The target is a MerR family transcriptional regulator from Nannocystis.

Target sequence: MSFPLTTEELAKMANLTVPTIREWRRLGLFVGIKTTKKGGSGGVRILWAASAADRVAEIVKLKGEGWGTDALREKFAAEARAWQNG

Starting antibody Fv, each chain numbered sequentially: VH: EVQLVQSGAEVKKPGSSVKVSCKASGGTSRYYTISWVRQAPGQGLEWMGVIFPVVDITNYAQKFQGRVTITADESTSTAYMELSSLRSEDTAVYYCARAKNFLLSFDSWGQGTLVTVSS VL: NFMLTQPHSVSESPGKTVTISCTRSSGSIGATFVQWYQQRPGSAPTTVIYEDKKRPSGVPDRFSGSIDSSSNSASLTISGLKTEDEADYYCQSSGGLTFNVVFGGGTKLTVL

In silico complex, binder last:
């Protein structure tokens, strides 16, 4: 599995900010999306699987339809459990 | 305003390959995608695949997986679509289309390139 | 693995209102964004609606988009029809970089 996206690239292509992406991660909205860590002179960076772009698009879509954070987290957590069990 | 200019029309024999180019001009951002969409005579639009050039991510429609290759050269602001093992049903106008976000909402289209596959 | 179905053709008189439907065969229409494109003969498509209901700059407000989850469909509504609106119209569903794009079959709008 490859991890081609930095948090900055993900935010930029979603017309969002890096703090927004980080907040959504803290809120559990990226459950089931794979990441890896890359060390360097500037510290550890998170790299994202390409499917993170799809998750961001879905979050934007559903928030625009009035979904709250708790409902989104429950949806994505349920989907992540179904994938593990299927 | 971004303009997409495509290479000229081509006539190809069955079994050969075609490579169509799409040059972007007027843009200031590296953050965009290029999709390829074709339209057979009298038919609708059919998405073939996409590239995000900054990190060289591609995704191909299942119908074209194994026959299509989409590439980009950032130094010339040019994307390419190569379709191999051509058949007569591949006769179509091939468009490139740009989106400036992951939503693949196209905001610019090339003029189209007619590819005719005939024996 | 879903289809977007549009009526093959619609017609209406200048000044009237037309609605073009786009029905999703499986999964929810609300799972992804819907775009609408206009294509005149011999020309490349142009965008008239993006992200379900947003209009690009330069597209008149008589073009509107909507989503109806009960019928699992999207709609393009064109009010105050003008002869220049005569074209083919395509809906398109997209949701992200690894999501496959699907186009509807297209609708020929005739303004009589």
């Amino acid at each position: 599995m490859s991890f081609p996206l930095t948090t900055e690239e993900l935010a930029k292509m979603a017309n969002l900010t890096v703090p927004t992406i980080r907040e959504w991660r803290r809120l559990g909205l990226f459950v089931g999306i794979k990441t890896t860590k890359k060390g360097g002179s500037g510290g550890v960076r998170i790299l994202w699987a390409a499917s993170a772009a799809d998750r961001v698009a879905e979050i934007v879509k559903l928030k625009g339809e009035g979904w709250g954070t708790d409902a989104l987290r429950e949806k994505f957590a349920a989907e992540a459990r179904a994938w593990q069990n299927g | 305003e971004v303009q997409l200019v495509q290479s000229g029309a081509e006539v190809k024999k069955p079994g050969s390959s075609v490579k169509v180019s799409c040059k972007a001009s007027g843009g200031t951002s590296r953050y965009y995608t290029i999709s390829w969409v074709r339209q057979a005579p009298g038919q609708g639009l059919e998405w073939m695949g996409v590239i995000f050039p900054v990190v060289d991510i591609t995704n191909y429609a299942q119908k074209f997986q194994g026959r299509v290759t989409i590439t980009a050269d950032e130094s010339t602001s040019t994307a390419y679509m190569e379709l191999s093992s051509l058949r007569s049903e591949d006769t179509a106008v091939y468009y490139c289309a740009r989106a400036k976000n992951f939503l693949l909402s196209f905001d610019s289209w090339g003029q189209g390139t007619l590819v005719t596959v005939s024996s | 693995n879903f289809m977007l179905t549009q009526p093959h053709s619609v017609s209406e008189s200048p000044g009237k209102t037309v609605t073009i439907s786009c029905t999703r065969s499986s999964g929810s229409i609300g799972a992804t964004f819907v775009q609408w494109y206009q294509q005149r003969p011999g020309s490349a498509p142009t965008t008239v609606i993006y992200e379900d209901k947003k209009r690009p700059s330069g597209v008149p407000d008589r073009f509107s988009g909507s989503i109806d989850s009960s019928s699992n469909s999207a709609s393009l509504t064109i009010s105050g029809l003008k002869t220049e609106d005569e074209a083919d119209y395509y809906c398109q569903s997209s949701g992200g970089l690894t999501f496959n794009v699907v186009f509807g079959g297209g609708t020929k709008l005739t303004v009589l």

Every structure and outcome here comes from computational prediction, not from an assay.

Problem: Hypothetically, would VL Leu97Gly make this binder worse at binding the target or better?

Solution: Far worse, by prediction. Leu97 rests against target Ala53 and hydrogen-bonds through its backbone to target Asp54. With glycine, no reliable binding arrangement emerges. Losing the side chain may both remove packing and loosen the loop. The starting sequence remains the working design.

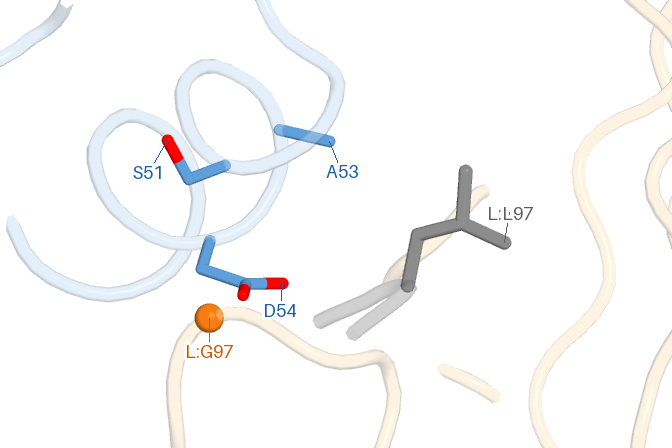
VL Leu97Gly laid onto the earlier pose near target Ser51, Ala53 and Asp54, with the old side chain gray, the new residue orange and the target blue. Only one of the repeated predictions is pictured each time, with dashes for its possible hydrogen bonds; the text counts only contacts that most of the models share.

Problem: If we swap in the VL Gly96Asn variant, does the binder hold onto the target any differently?

Solution: Yes, its predicted hold weakens. Either residue only grazes target Asp54, but neighboring VL Leu97 loses its backbone hydrogen bond to that aspartate. Glycine may allow a loop shape that asparagine disturbs, and it stays.

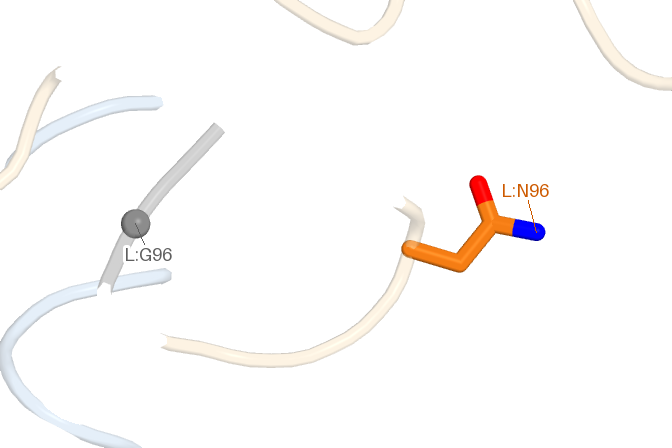
VL Gly96Asn, with the old binder laid onto the new pose and no target residue near enough to draw.

Problem: Can you tell me whether VH Ile57Met improves or worsens binding to the target?

Solution: It worsens predicted binding. Isoleucine in CDR-H2 lies against target Pro4 and Leu5, while methionine trades Leu5 for target Ala50. Packing also disappears between VH Phe52 and target Leu5, VH Phe102 and target Leu10, and VL Thr98 and target Ala50. A new salt bridge from VH Arg30 to target Glu9 apparently cannot compensate.

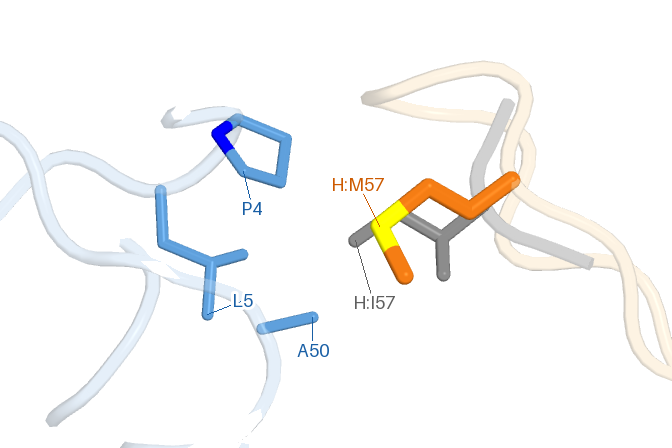
VH Ile57Met with target Pro4, Leu5 and Ala50.

Problem: If VL Phe33Leu were adopted, would it be worth keeping for binding purposes?

Solution: No, predicted binding declines sharply. This CDR-L1 ring covers target Val60 and Lys61, and with leucine the binder cannot be placed with confidence. Hydrophobic character alone seems insufficient, so the broad, flat ring probably matters.

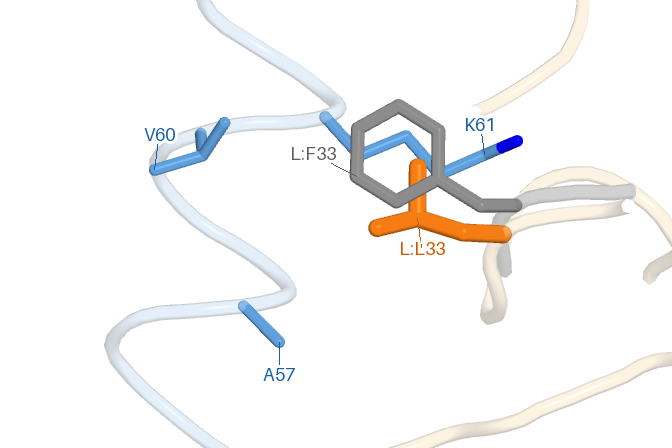
VL Phe33Leu with target Ala57, Val60 and Lys61.

Problem: Hypothetically, would VH Val54Lys + VL Leu97Gly make binding worse or better?

Solution: Far worse, as modelled. In the working design, VH Val54 skims target Glu9 while VL Leu97 engages target Ala53 and Asp54. The variant yields no trustworthy complex. Leu97Gly does the same alone, so this tells us little about the lysine.

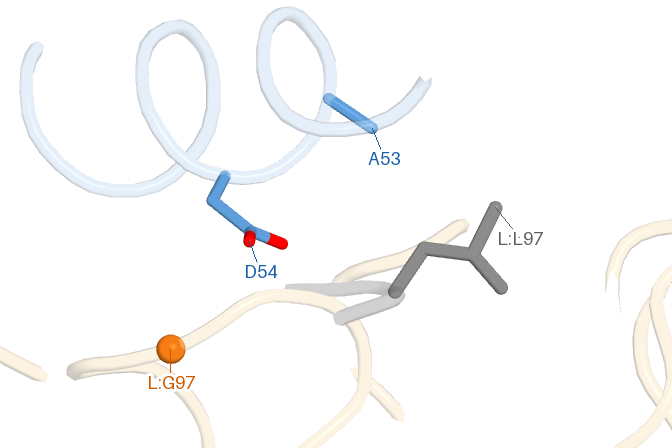
The VL Leu97Gly part of the variant, laid onto the earlier pose beside target Ala53 and Asp54.

Problem: If we swap in VL Gly30Glu, does the binder hold on any differently?

Solution: Not really; the predicted hold is about the same. Glycine sits at the fringe of target Lys61, Leu62 and Glu65. Glutamate brings a like charge near Glu65 at no evident cost, perhaps because water screens the repulsion. The working design keeps glycine.

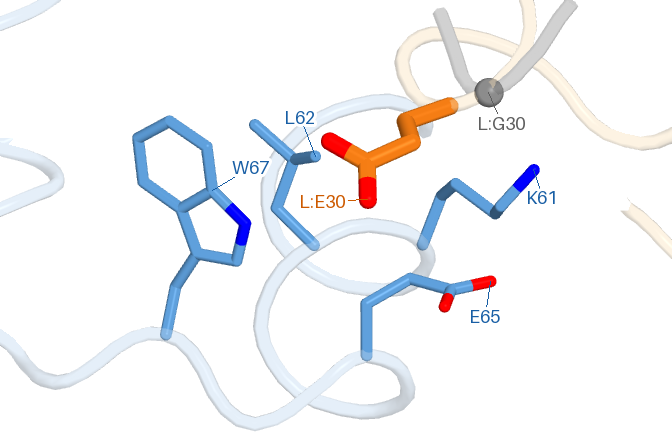
VL Gly30Glu with target Lys61, Leu62, Glu65 and Trp67.

Problem: Can you tell me whether VH Val54Phe improves or worsens binding?

Solution: It worsens computed binding. Where valine hardly reaches target Glu9, phenylalanine presses against both Glu9 and target Met13. However, VH Tyr31 loses Met13, and VH Phe52 and Ile57 both lose target Leu5. The ring appears to win its contacts by displacing its neighbors.

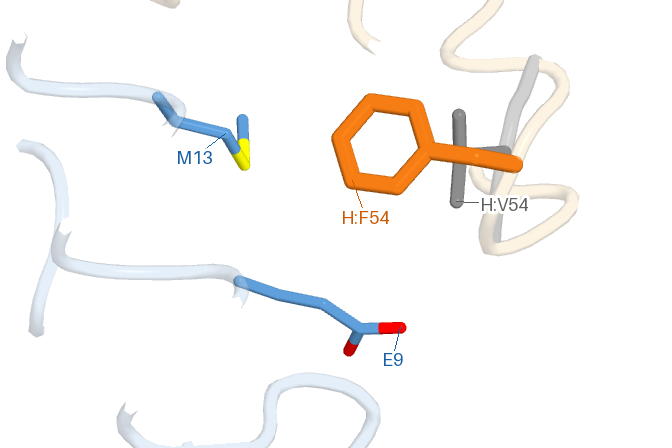
VH Val54Phe with target Glu9 and Met13.

Problem: If VL Ala31Asp + VL Phe33Thr were adopted, would the pair be worth keeping?

Solution: No, predicted binding falls steeply. Ala31 originally just brushes target Lys61, while Phe33 lies across target Val60 and Lys61. The variant has no dependable placement. Losing the ring is a plausible cause, given Phe33Leu, but the two mutations are not separated here.

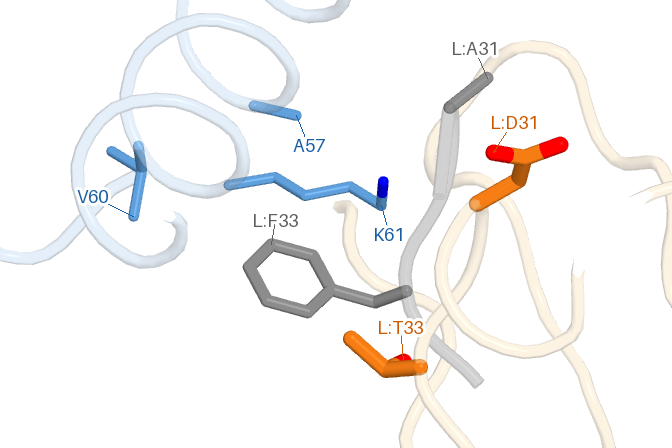
VL Ala31Asp + VL Phe33Thr with target Ala57, Val60 and Lys61.

Problem: Hypothetically, would VH Phe102Trp make this a worse binder or a better one?

Solution: Worse, by prediction. Phe102 in CDR-H3 nestles among target Leu5, Leu10, Met13 and Ala53, with a backbone-to-backbone hydrogen bond to Met13. Tryptophan adds target Ala14 and Val56 and bonds to the Ala53 backbone, but gives up Leu5 and the Met13 bond. The larger ring probably shifts how the loop sits.

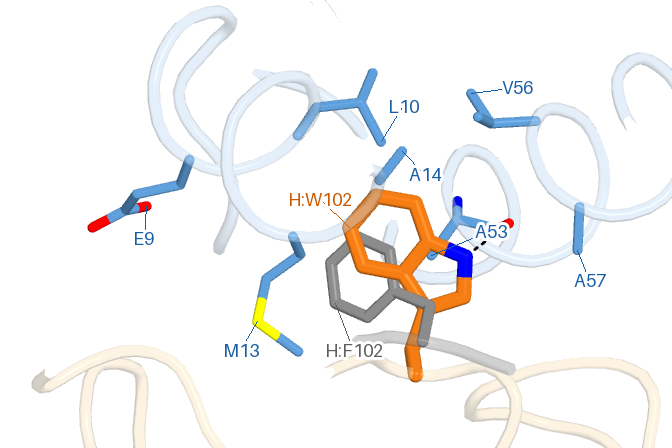
VH Phe102Trp among target residues including Leu10, Met13, Ala14, Ala53 and Val56.

Problem: If we swap in VH Val54Lys alone, does the binder hold on any differently?

Solution: Yes, it is predicted to hold on better. Lysine turns valine's glancing contact with target Glu9 into packing and a salt bridge. A slender, positive side chain seems to suit this acidic spot better than phenylalanine's bulk. The mutation joins the working design.

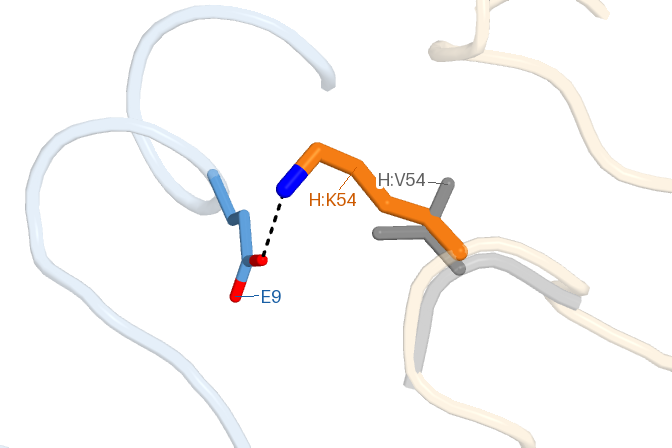
VH Val54Lys with target Glu9.

Problem: Can you tell me whether VH Lys54Arg + VH Asn101Ile improves or worsens binding?

Solution: The pair worsens modelled binding. Arginine keeps the charge but loses the salt bridge and packing with target Glu9. Isoleucine settles against target Met13, which asparagine only skimmed, and VH Phe102 gains target Ala14. Meanwhile VH Phe52, VH Phe102 and VL Leu97 lose their packing with target Leu5, Leu10 and Ala53, respectively. Neither mutation can be blamed alone, and neither is kept.

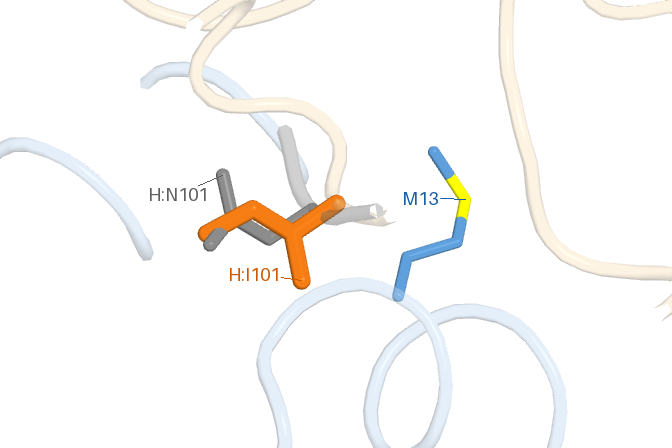
The VH Asn101Ile part of the variant with target Met13.

Problem: If VL Phe33Asp were adopted, would it be worth keeping for binding purposes?

Solution: No, predicted binding drops greatly. Aspartate could in principle pair with target Lys61, but the ring's contacts with that lysine and target Val60 are sacrificed, and no convincing complex results. As with leucine and threonine, the missing aromatic surface is the likely explanation.

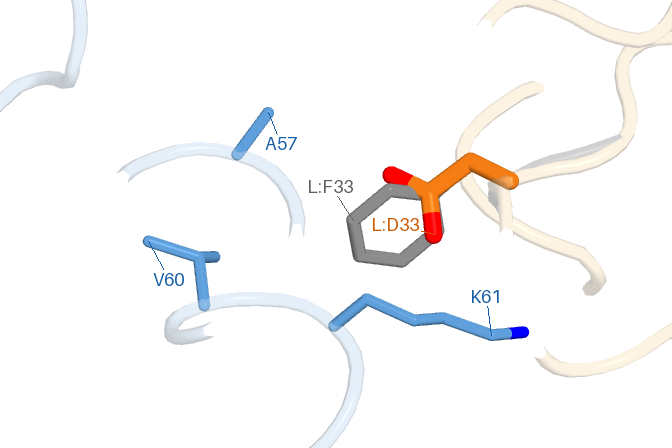
VL Phe33Asp laid onto the earlier pose beside target Ala57, Val60 and Lys61.

Problem: Hypothetically, would VH Leu103Phe make binding worse or better?

Solution: Better, as computed. Leucine in CDR-H3 leans on target Ala57. Phenylalanine keeps that contact and extends to target Ala14 and Val60. The small alanines probably leave room for a ring to cover more nonpolar surface without disturbing its neighbors. The working design takes on Phe103.

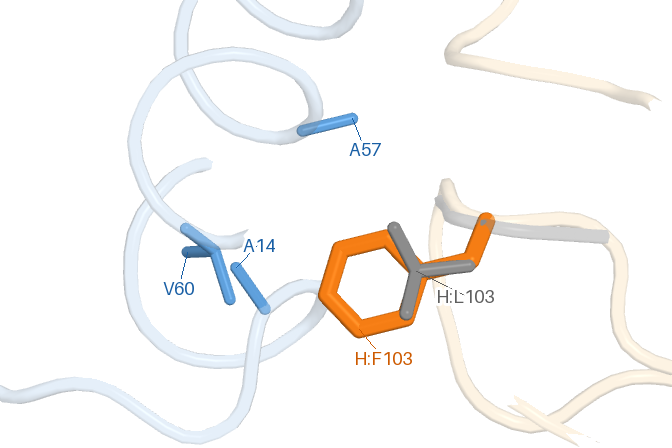
VH Leu103Phe with target Ala14, Ala57 and Val60.

Problem: If we swap in VL Ile29Gln + VL Phe99Tyr, does the binder hold on any differently?

Solution: Yes, its predicted hold improves, and both mutations are carried forward. Position 29 still only grazes target Lys61, the ring at 99 still rests on target Asp54, and VL Thr32 loses its backbone hydrogen bond to Lys61. These contacts do not explain the gain, and neither mutation can claim it alone.

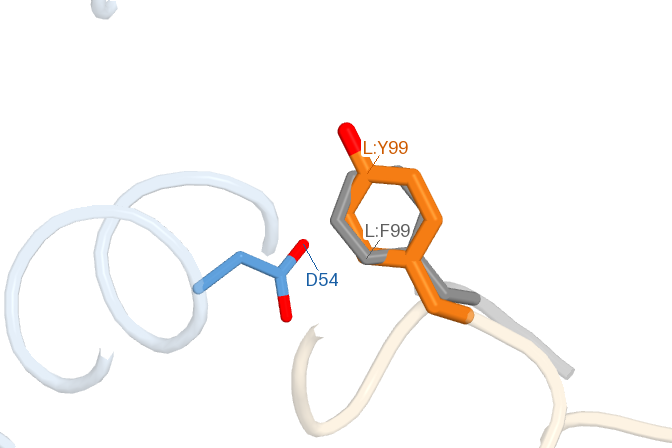
The VL Phe99Tyr part of the variant with target Asp54.

Problem: Can you tell me whether VH Val55Trp improves or worsens binding?

Solution: It greatly worsens predicted binding. Valine lightly touches target Pro4, Leu5 and Glu9. Tryptophan lies against Glu9 and hydrogen-bonds to it, and VL Thr32 regains its bond to target Lys61. But VH Lys54 loses its packing with Glu9, and VH Phe52 and Ile57 lose Leu5. As with Val54Phe, added bulk seems to disrupt CDR-H2, so valine stays.

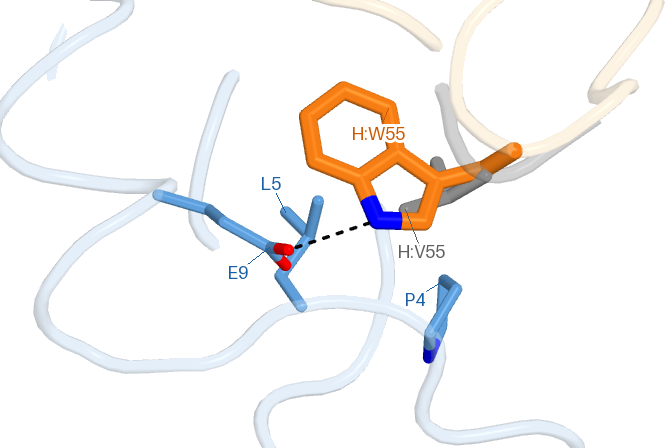
VH Val55Trp with target Pro4, Leu5 and Glu9.

The best design overall carries VH Val54Lys + VH Leu103Phe + VL Ile29Gln + VL Phe99Tyr. Its interface is confidently modelled, and it is predicted to bind far better than the start.

Final sequence: VH: EVQLVQSGAEVKKPGSSVKVSCKASGGTSRYYTISWVRQAPGQGLEWMGVIFPKVDITNYAQKFQGRVTITADESTSTAYMELSSLRSEDTAVYYCARAKNFFLSFDSWGQGTLVTVSS VL: NFMLTQPHSVSESPGKTVTISCTRSSGSQGATFVQWYQQRPGSAPTTVIYEDKKRPSGVPDRFSGSIDSSSNSASLTISGLKTEDEADYYCQSSGGLTYNVVFGGGTKLTVL

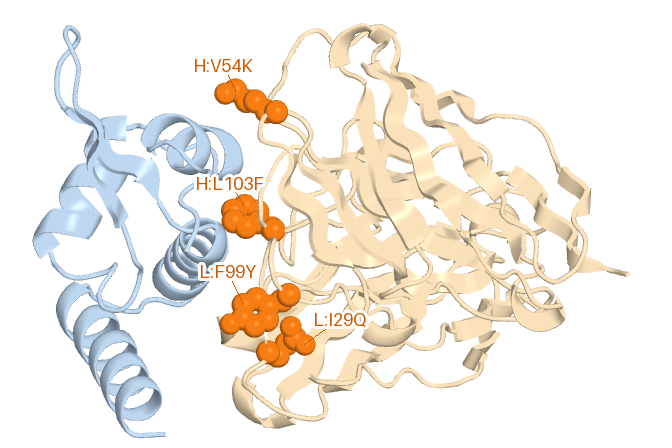
The whole final complex, with the target pale blue, the binder pale orange and the changed side chains as orange spheres.

What does this target want? The predictions favor a fitted hydrophobic center: phenylalanine at VH 102 against target Leu10, Met13 and Ala53, another at VH 103 over target Ala14, Ala57 and Val60, and a third at VL 33 across target Val60 and Lys61. Beside them, VH Tyr31 covers target Glu9, Lys12 and Met13, while VH Phe52 and Ile57 hold target Leu5.

Around that center, they favor lysine at VH 54 for target Glu9. The best design also keeps VL Asp52 paired with target Lys61, and gathers VL Leu97, Thr98 and Tyr99 around target Asp54, the first two supplying hydrogen bonds.

The predictions argue against removing the ring at VL 33, stripping VL Leu97 to glycine, replacing VL Gly96 with asparagine, or enlarging VH Phe102. They also disfavor methionine at VH 57 and bulky aromatics at VH 54 or 55, whose new contacts come at the expense of existing packing on target Leu5.